# Mutational analysis of a minibinder against PM1869

The target is the UPF0301 protein PM1869 from Pasteurella multocida.

Target sequence: MMELQDHFLIAMPQMEDDYFAHSVVYICEHNDQGTMGLVLNQPTDLSIAELCAKMNFMMKTDRTYGNDLVLAGGPVNIERGFILHTKTAQTFKHSYKVTDQLSLTTSADIIDTFGTAQAPEKYLVALGCASWTVNQLESEIANNDWLVVPANNRILFDVPYEDRWLEANLLLGIQHHNFAHQAGHC

Starting binder sequence: QNSFSNLKAIKPSKDEILHIVMFANLLDEGKITEEILKEFTKEAKKFSPEYTKYFKAFVKEKLQ

Structure prediction before any mutation:
Amino acid sequence: MMELQDHFLIAMPQMEDDYFAHSVVYICEHNDQGTMGLVLNQPTDLSIAELCAKMNFMMKTDRTYGNDLVLAGGPVNIERGFILHTKTAQTFKHSYKVTDQLSLTTSADIIDTFGTAQAPEKYLVALGCASWTVNQLESEIANNDWLVVPANNRILFDVPYEDRWLEANLLLGIQHHNFAHQAGHC
Amino acid sequence: QNSFSNLKAIKPSKDEILHIVMFANLLDEGKITEEILKEFTKEAKKFSPEYTKYFKAFVKEKLQ
Repeated sequence: MMELQDHFLIAMPQMEDDYFAHSVVYICEHNDQGTMGLVLNQPTDLSIAELCAKMNFMMKTDRTYGNDLVLAGGPVNIERGFILHTKTAQTFKHSYKVTDQLSLTTSADIIDTFGTAQAPEKYLVALGCASWTVNQLESEIANNDWLVVPANNRILFDVPYEDRWLEANLLLGIQHHNFAHQAGHC
Repeated sequence: QNSFSNLKAIKPSKDEILHIVMFANLLDEGKITEEILKEFTKEAKKFSPEYTKYFKAFVKEKLQ
């Protein structure tokens, strides 16, 4: 069975769905019940600081300008926060281990760490997610709606939102170049 | 399913995001009263039709 967790999906140019056109999705969970991911390159106008202030969380000032926007993570459950982050010494109330180094947390207790020494080294905040039923994503990949590439942390956390689609495509091109049977022409 | 064009129309503005997130937080805390629901519903009418439809469906799902 195809293992898609901890991969990027890159929307192909033929993608006709308006929501997902030119999107990059990080797959947080892929199992026998379906797939869940977060769109990485559709920022909202809402900063994490603004969200926390409105929700009465005490936001510390330890954040970077321009990269602290809340992401529109997908069309499903737009009222729910999804925080993808590097591992921490503490555990959070509702947290799922995506890799040995990355977790997905949906409980608000992680927000209390932002701006403190206990915060994850890297994190992103999304509202909403993308969801696929069993075998749906595999069918979309077989239909050439998506290309798949192993994720990396630079694109997840450091590349500006608007550059993520291009950077994921470049990553895919590097992997094709490294395979013994990939065509030499592109 | 993610391929519906209706779902693109639910990429909400900042104020729509804050509205639904604040309501959902109050709901999780068990603090939604009839008065609070009435006020949030009244405020929702000031937003886009697509968001208002989303909010009404959310209320029906969570409070029915």

All structures and binding outcomes here are predicted by a computer model that scores the interface, and none is measured.

## 1. L7T, K8R and Y54R

The variant combining L7T, K8R and Y54R is predicted to impair binding relative to the starting design, which remains the parent sequence. In the binder's N-terminal loop, L7 rests against target P75 and K8 against target D18 and Y19, whereas T7 has no stable partner and R8 only grazes Y19. In helix 3, binder R54 still touches target I78, but trades the tyrosine's hydrogen bonds with the I78 backbone and target E79 for a bond to the P75 backbone. Poorer loop packing may contribute to the loss, although the mutations are not tested separately.

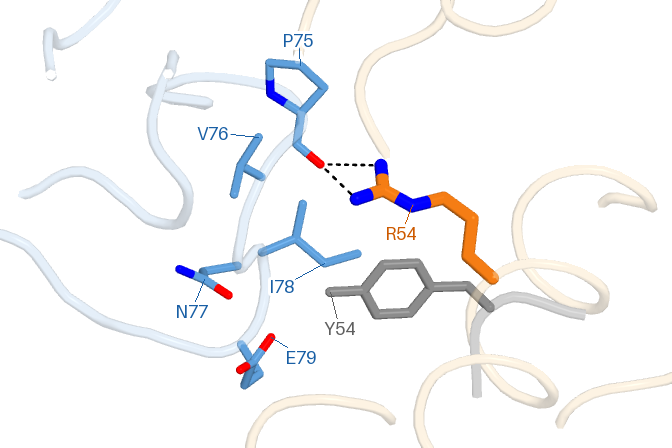
Y54R is shown near target P75, I78 and E79, with the old side chain in gray, the new one in orange and target residues in blue. These views use one predicted model apiece and draw its polar contacts as dashes; only those that persist from model to model count as bonds in the text.

## 2. K14H and V21N

K14H and V21N, both in helix 1, give a large predicted loss and are discarded. In the parent sequence, binder K14 lies along target D45 and L46 and forms a salt bridge with target E50, while binder V21 meets target M55 and L127. The model cannot place the variant reliably, so its contacts are unknown. Chemistry suggests two costs: histidine is mostly uncharged at neutral pH, and asparagine is a polar match for a hydrophobic patch.

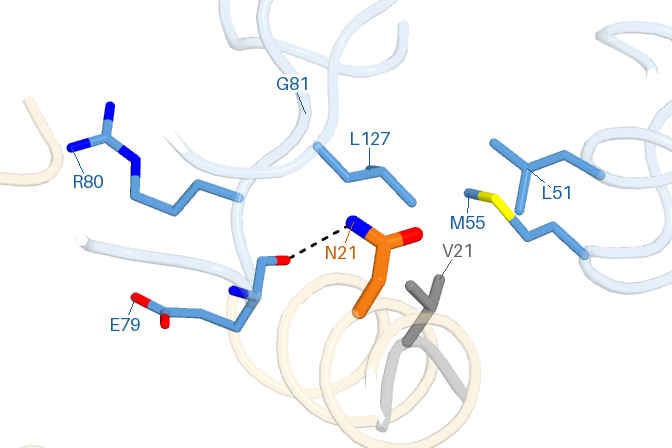
V21N is shown among target L51, M55, E79 and L127.

## 3. N2P, S3T and E34P

With N2P, S3T and E34P, computed binding goes up, and the variant becomes the parent sequence. In the binder loop, P2 keeps the asparagine's contact with target F20 and exchanges target A130 and S131 for W132. Binder S3 only brushes target D17, whereas T3 forms a backbone-to-backbone hydrogen bond with target S131 and also bonds to target Q136. Binder Q1, F4 and A9 gain contacts with target E140, V76 and Y19, respectively. Position 34, in helix 2, has no stable target contact before or after, so a better-seated loop is the likelier explanation.

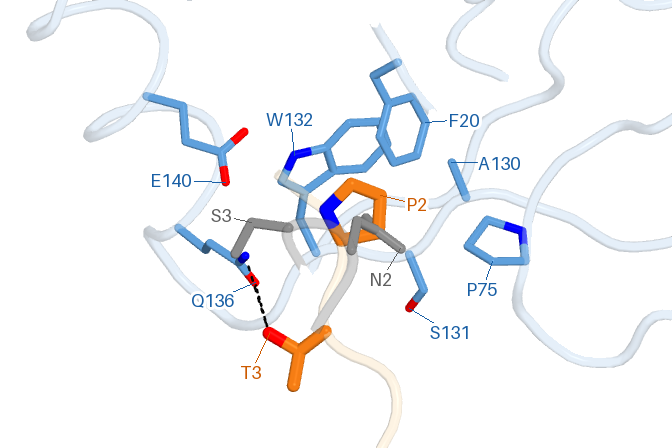
N2P and S3T are shown with target F20, S131, W132 and Q136.

## 4. F4W and Y51T

The F4W and Y51T variant is inferior by the score and is not kept. Binder loop residue F4 contacts target V76, while the larger W4 lies against target M15, F20 and E140 in a shifted pose. Binder Q1 loses its backbone hydrogen bonds to target Q136 and E140, and binder P2 leaves target F20, suggesting that tryptophan displaces the N-terminus. Position 51, in helix 3, has no lasting target contact in either form, although an effect on the fold is possible.

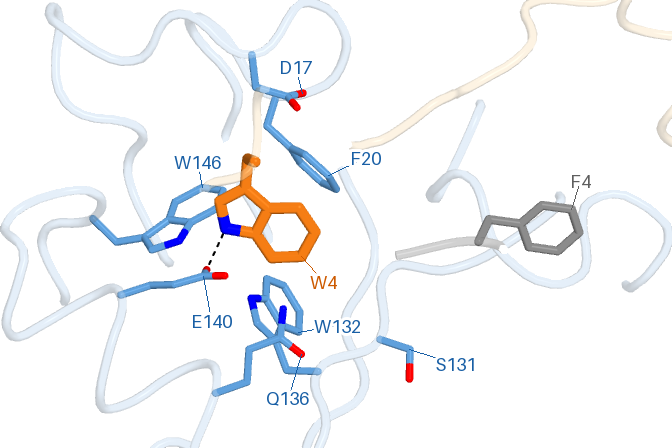
F4W is shown near target F20, W132 and E140, with the old binder superimposed on the new pose.

## 5. A9P and Y54F

A9P with Y54F is predicted to improve binding, and both mutations enter the parent sequence. Binder P9 touches target Y19 and P75, as the alanine does. In helix 3, binder F54 stays against target I78 but lacks the hydroxyl that bonds to the I78 backbone and target E79, so those bonds appear dispensable here. Proline may stiffen the loop in a shape that fits the target, but neither mutation can be credited alone.

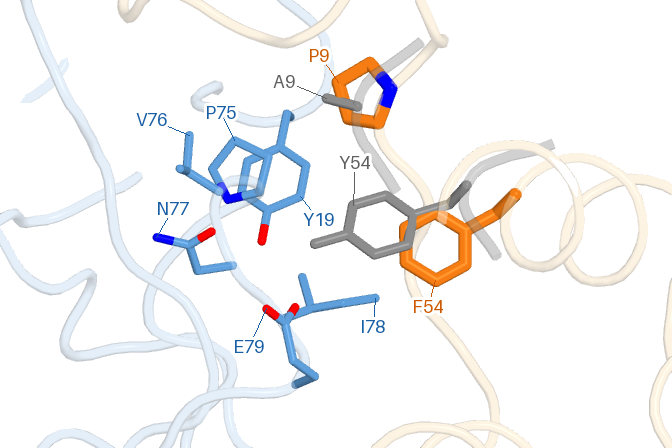
Y54F and A9P are shown with target Y19, P75, I78 and E79.

## 6. T3F and P12I

The loop mutations T3F and P12I sharply reduce predicted binding, and the parent sequence stands. The binder shifts, and the backbone at position 3 pairs with target N77 instead of S131. Binder I12 keeps only a marginal hold on target I78, against which P12 rests, and binder Q1 loses target D17, Q136 and E140. New contacts, including those of binder S5 with target P75 and I78, apparently do not make up for the rearranged N-terminus.

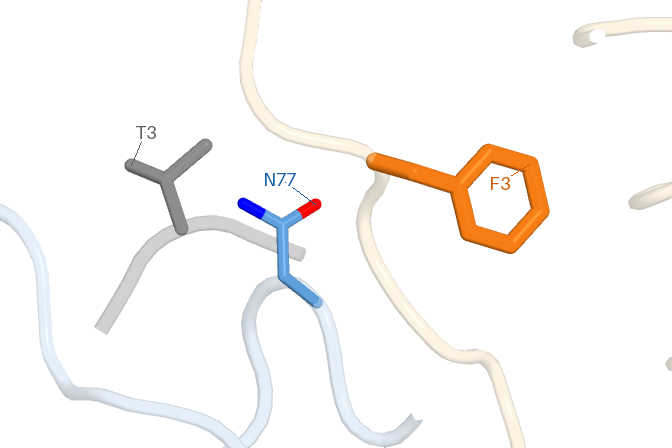
T3F is shown beside target N77, with the old binder overlaid on the new pose.

## 7. T3R and P9Q

The variant carrying T3R and P9Q is far inferior by the score and is dropped. Binder R3 preserves the backbone hydrogen bond with target S131, but Q9 loses the proline's packing against target Y19 and P75. The contacts point to position 9, where a flexible, polar side chain may suit these rings poorly, although a cost from the arginine cannot be excluded.

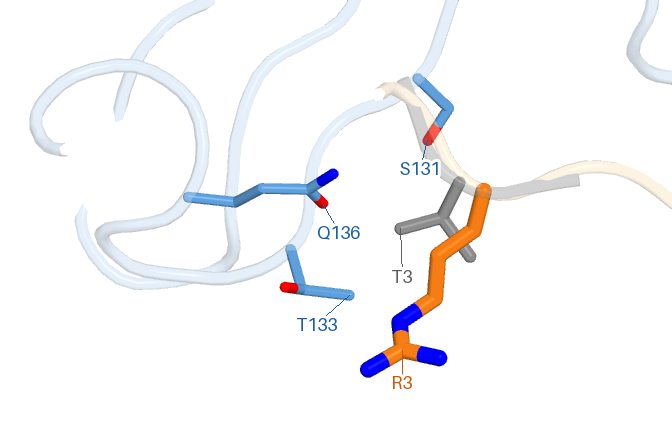
T3R is shown with target S131, T133 and Q136.

## 8. T3S, P9L and I10L

With T3S, P9L and I10L, computed binding goes down, and none is retained. The pose moves, and binder S3 lacks the backbone bond to target S131. Binder position 9 switches from target Y19 and P75 to I78, while position 10 switches from target I78 to Y19. This exchange of partners fits the idea that P9 helps hold the loop in register, which a hydrophobic side chain alone may not do.

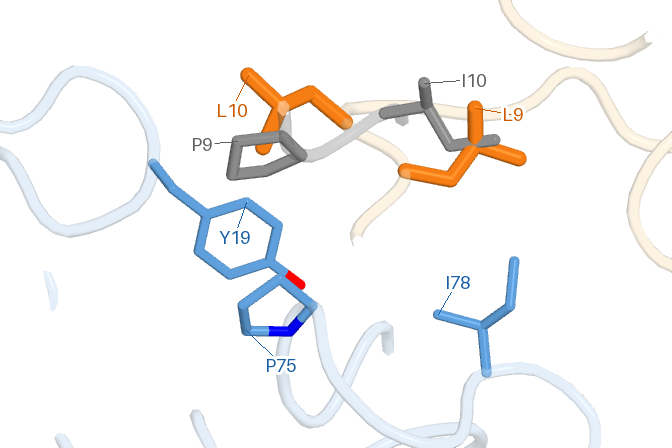
P9L and I10L are shown with target Y19, P75 and I78.

## 9. I17Y and F54Y

I17Y and the reversion F54Y yield a predicted gain, establishing a new parent sequence. In helix 1, binder Y17 keeps the isoleucine's contact with target T44 and also reaches target L127. Binder position 54 lies against target I78 with either ring, while binder I20 gains contact with I78 and binder P12 loses it. The longer aromatic side chain at position 17 plausibly covers more hydrophobic surface, though its effect is not separated from the reversion.

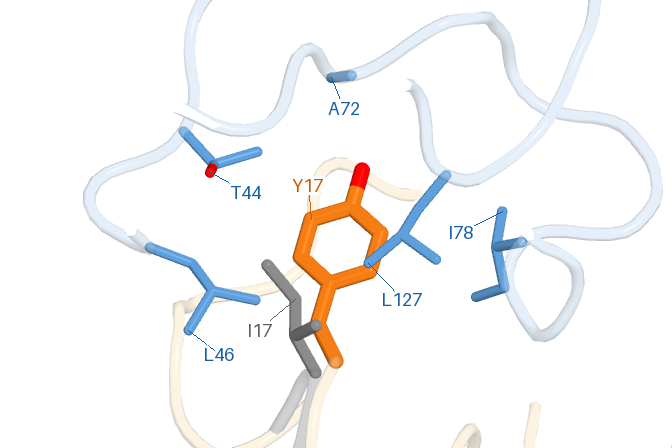
I17Y is shown among target T44, L46, A72, I78 and L127.

## 10. I10Y, Y17F and L18Y

After I10Y, Y17F and L18Y, predicted binding is reduced, so the parent sequence is kept. Binder loop residue I10 sits against target I78, whereas Y10 only skims target Y19 and I78. Neighboring binder K11 leaves Y19 for target A72 and the backbone of target P43. In helix 1, binder F17 retains target T44 and L127, and binder Y18 retains target L46 and K54. The visible disruption is thus in the loop, but the helix mutations may also carry a cost.

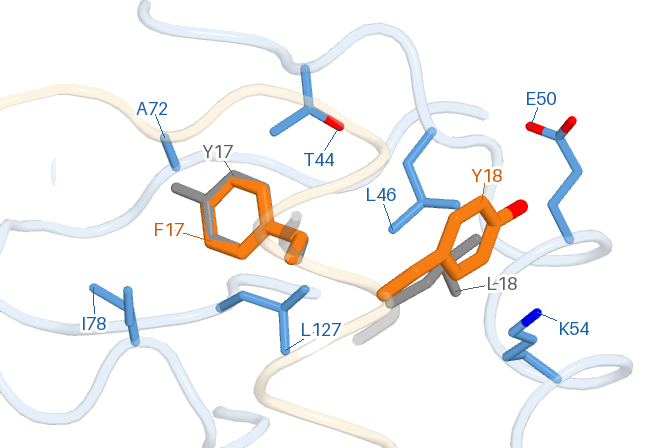
Y17F and L18Y are shown with target T44, L46, K54 and L127.

## 11. Q1E and K53L

Q1E and K53L leave predicted binding essentially unchanged and are not adopted. In this parent sequence, binder Q1 makes only glancing contact with target V76, S131, W132 and Q136, and E1 has no stable partner. Position 53, in helix 3, has none in either form. The outcome fits two peripheral positions, even though the salt bridge between binder D28 and target R80 disappears.

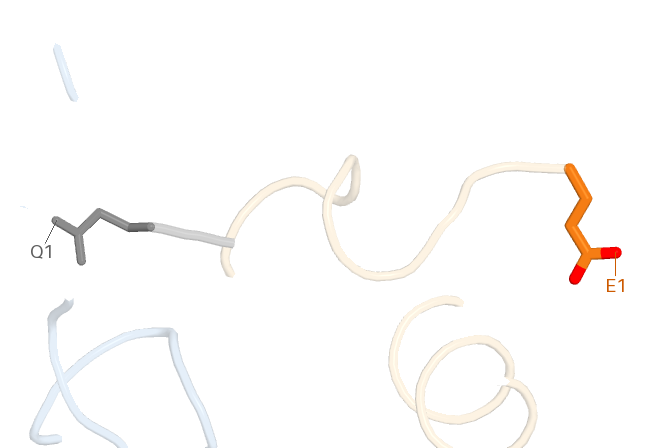
Q1E is shown with the old binder superimposed on the new pose and no target residue near enough to draw.

## 12. Q1S, K8R and V21I

The Q1S, K8R and V21I variant is about equal by the score, and the parent sequence stays. Binder loop positions 1 and 8 engage the target little or not at all, before and after. In helix 1, binder I21 meets target M55, E79 and L127 just as valine does, suggesting room for a slightly larger branched hydrophobic residue.

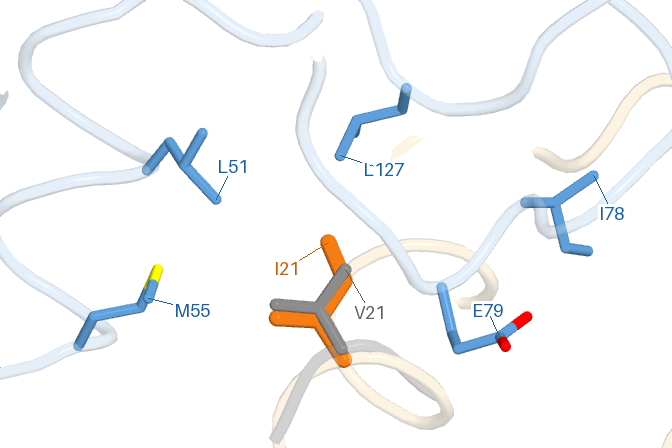
V21I is shown among target L51, M55, E79 and L127.

## 13. I20F and F58M

I20F with F58M is predicted to impair binding and is not carried forward. In helix 1, binder F20 preserves the isoleucine's contacts with target I78 and E79. In helix 3, binder M58 loses the contact that F58 makes with E79. A flat ring may cover the glutamate's aliphatic stem better than a flexible methionine, although extra bulk at position 20 could also matter.

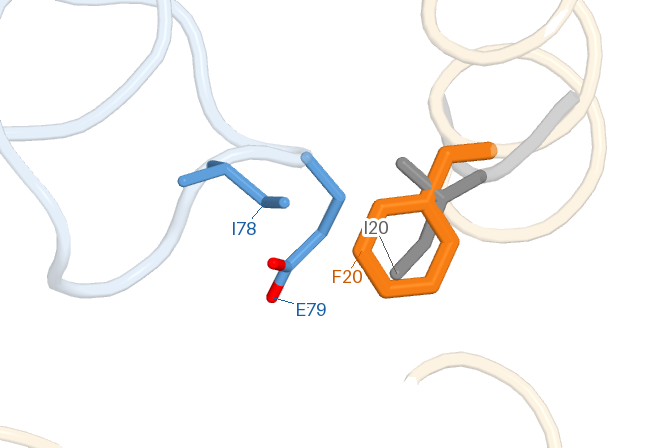
I20F is shown beside target I78 and E79.

## 14. K14E, Y17R and F58T

Together, K14E, Y17R and F58T cause a large predicted loss and are rejected. Binder E14 still touches target L46, but forfeits the salt bridge with target E50 and brings a negative charge close to target D45. Binder R17 maintains contact with target T44 and L127, while binder T58 scarcely reaches target E79. Elsewhere, binder K62 gains a salt bridge with E79, but binder M22 and D28 lose target K54 and R80, respectively. Charge reversal beside an acidic patch is a likely contributor, possibly compounded by removal of the aromatic rings.

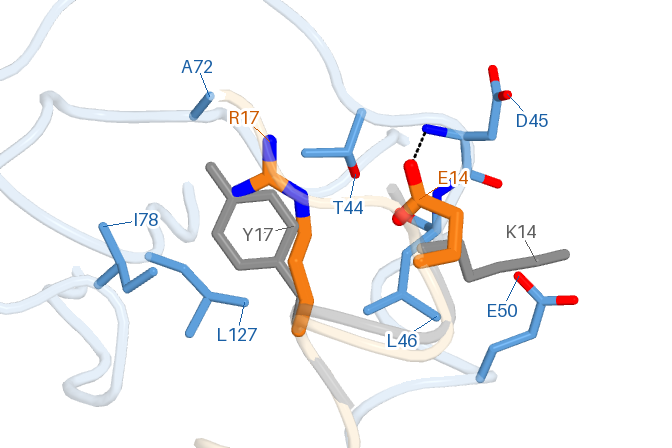
K14E and Y17R are shown with target T44, D45, L46, E50 and L127.

## 15. K11I, K14R and F58I

With K11I, K14R and F58I, computed binding falls, leaving the parent sequence in place. Binder loop residue I11 keeps the contact with target Y19, and binder R14 keeps target D45, L46 and the E50 salt bridge. Binder I58, however, only grazes target E79, and binder I20 loses target I78, although binder Y54 regains hydrogen bonds to both. Weakened contact with E79 recurs in every replacement of F58, which suggests that the ring matters, though it is never changed alone.

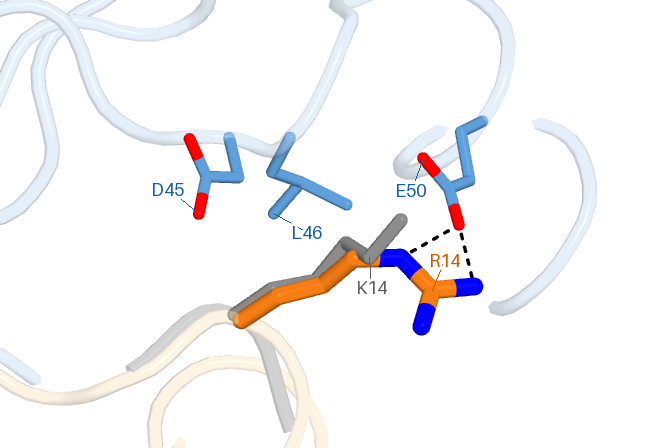
K14R is shown with target D45, L46 and E50.

## 16. M22T and A24N

The helix 1 mutations M22T and A24N produce no clear change in predicted binding and are not retained. Binder T22 has a fainter contact with target K54 than the methionine has, and binder N24 rests against target E79 as the alanine does. Both sites appear to tolerate these polar residues.

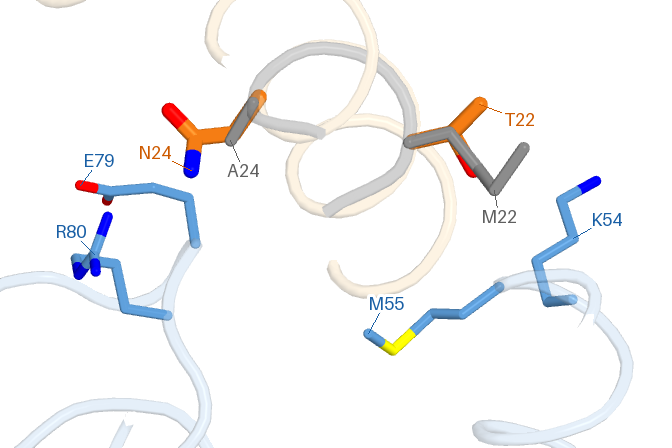
A24N and M22T are shown with target K54, M55, E79 and R80.

## Final design and interface preferences

The best design is variant 9, which carries N2P, S3T, A9P, I17Y and E34P. It is far superior to the starting design by the score, and its interface is modelled with confidence.

Final binder sequence: QPTFSNLKPIKPSKDEYLHIVMFANLLDEGKITPEILKEFTKEAKKFSPEYTKYFKAFVKEKLQ

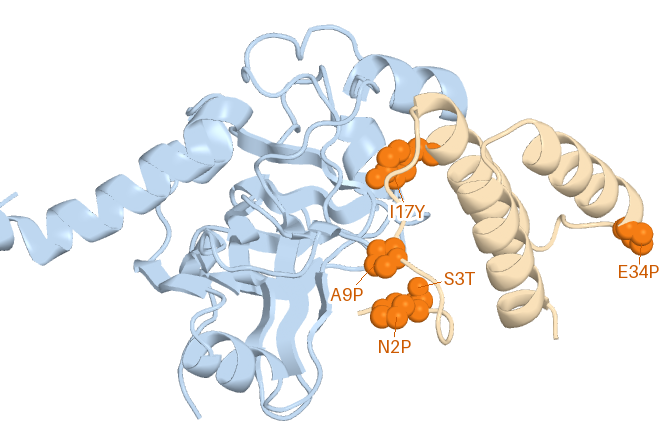
The whole final complex is shown with the target in pale blue, the binder in pale orange and side chains that differ from the start as orange spheres.

Because every variant combines mutations, preferences at single positions are inferences. In the binder loop, the predictions favor proline at position 9 against target Y19 and P75, followed by isoleucine at 10 against target I78. Binder P2 and T3 accompany a predicted gain, although neither is among the final model's stable contacts.

In helix 1, the predictions favor a positive charge at binder position 14 near target D45 and E50, and tyrosine at 17 spanning target T44 and L127. Aliphatic residues complete this face: binder L18 on target L46 and K54, binder I20 on target I78 and E79, and valine or isoleucine at 21 on target M55 and L127. In helix 3, they favor aromatic rings, with tyrosine or phenylalanine at binder position 54 against target I78 and phenylalanine at 58 against target E79.

The changes to avoid, by these predictions, are bulkier residues at binder positions 3 and 4, replacement of the loop prolines at 9 and 12, loss of the positive charge at 14, a polar residue at 21, and non-aromatic residues at 54 or 58.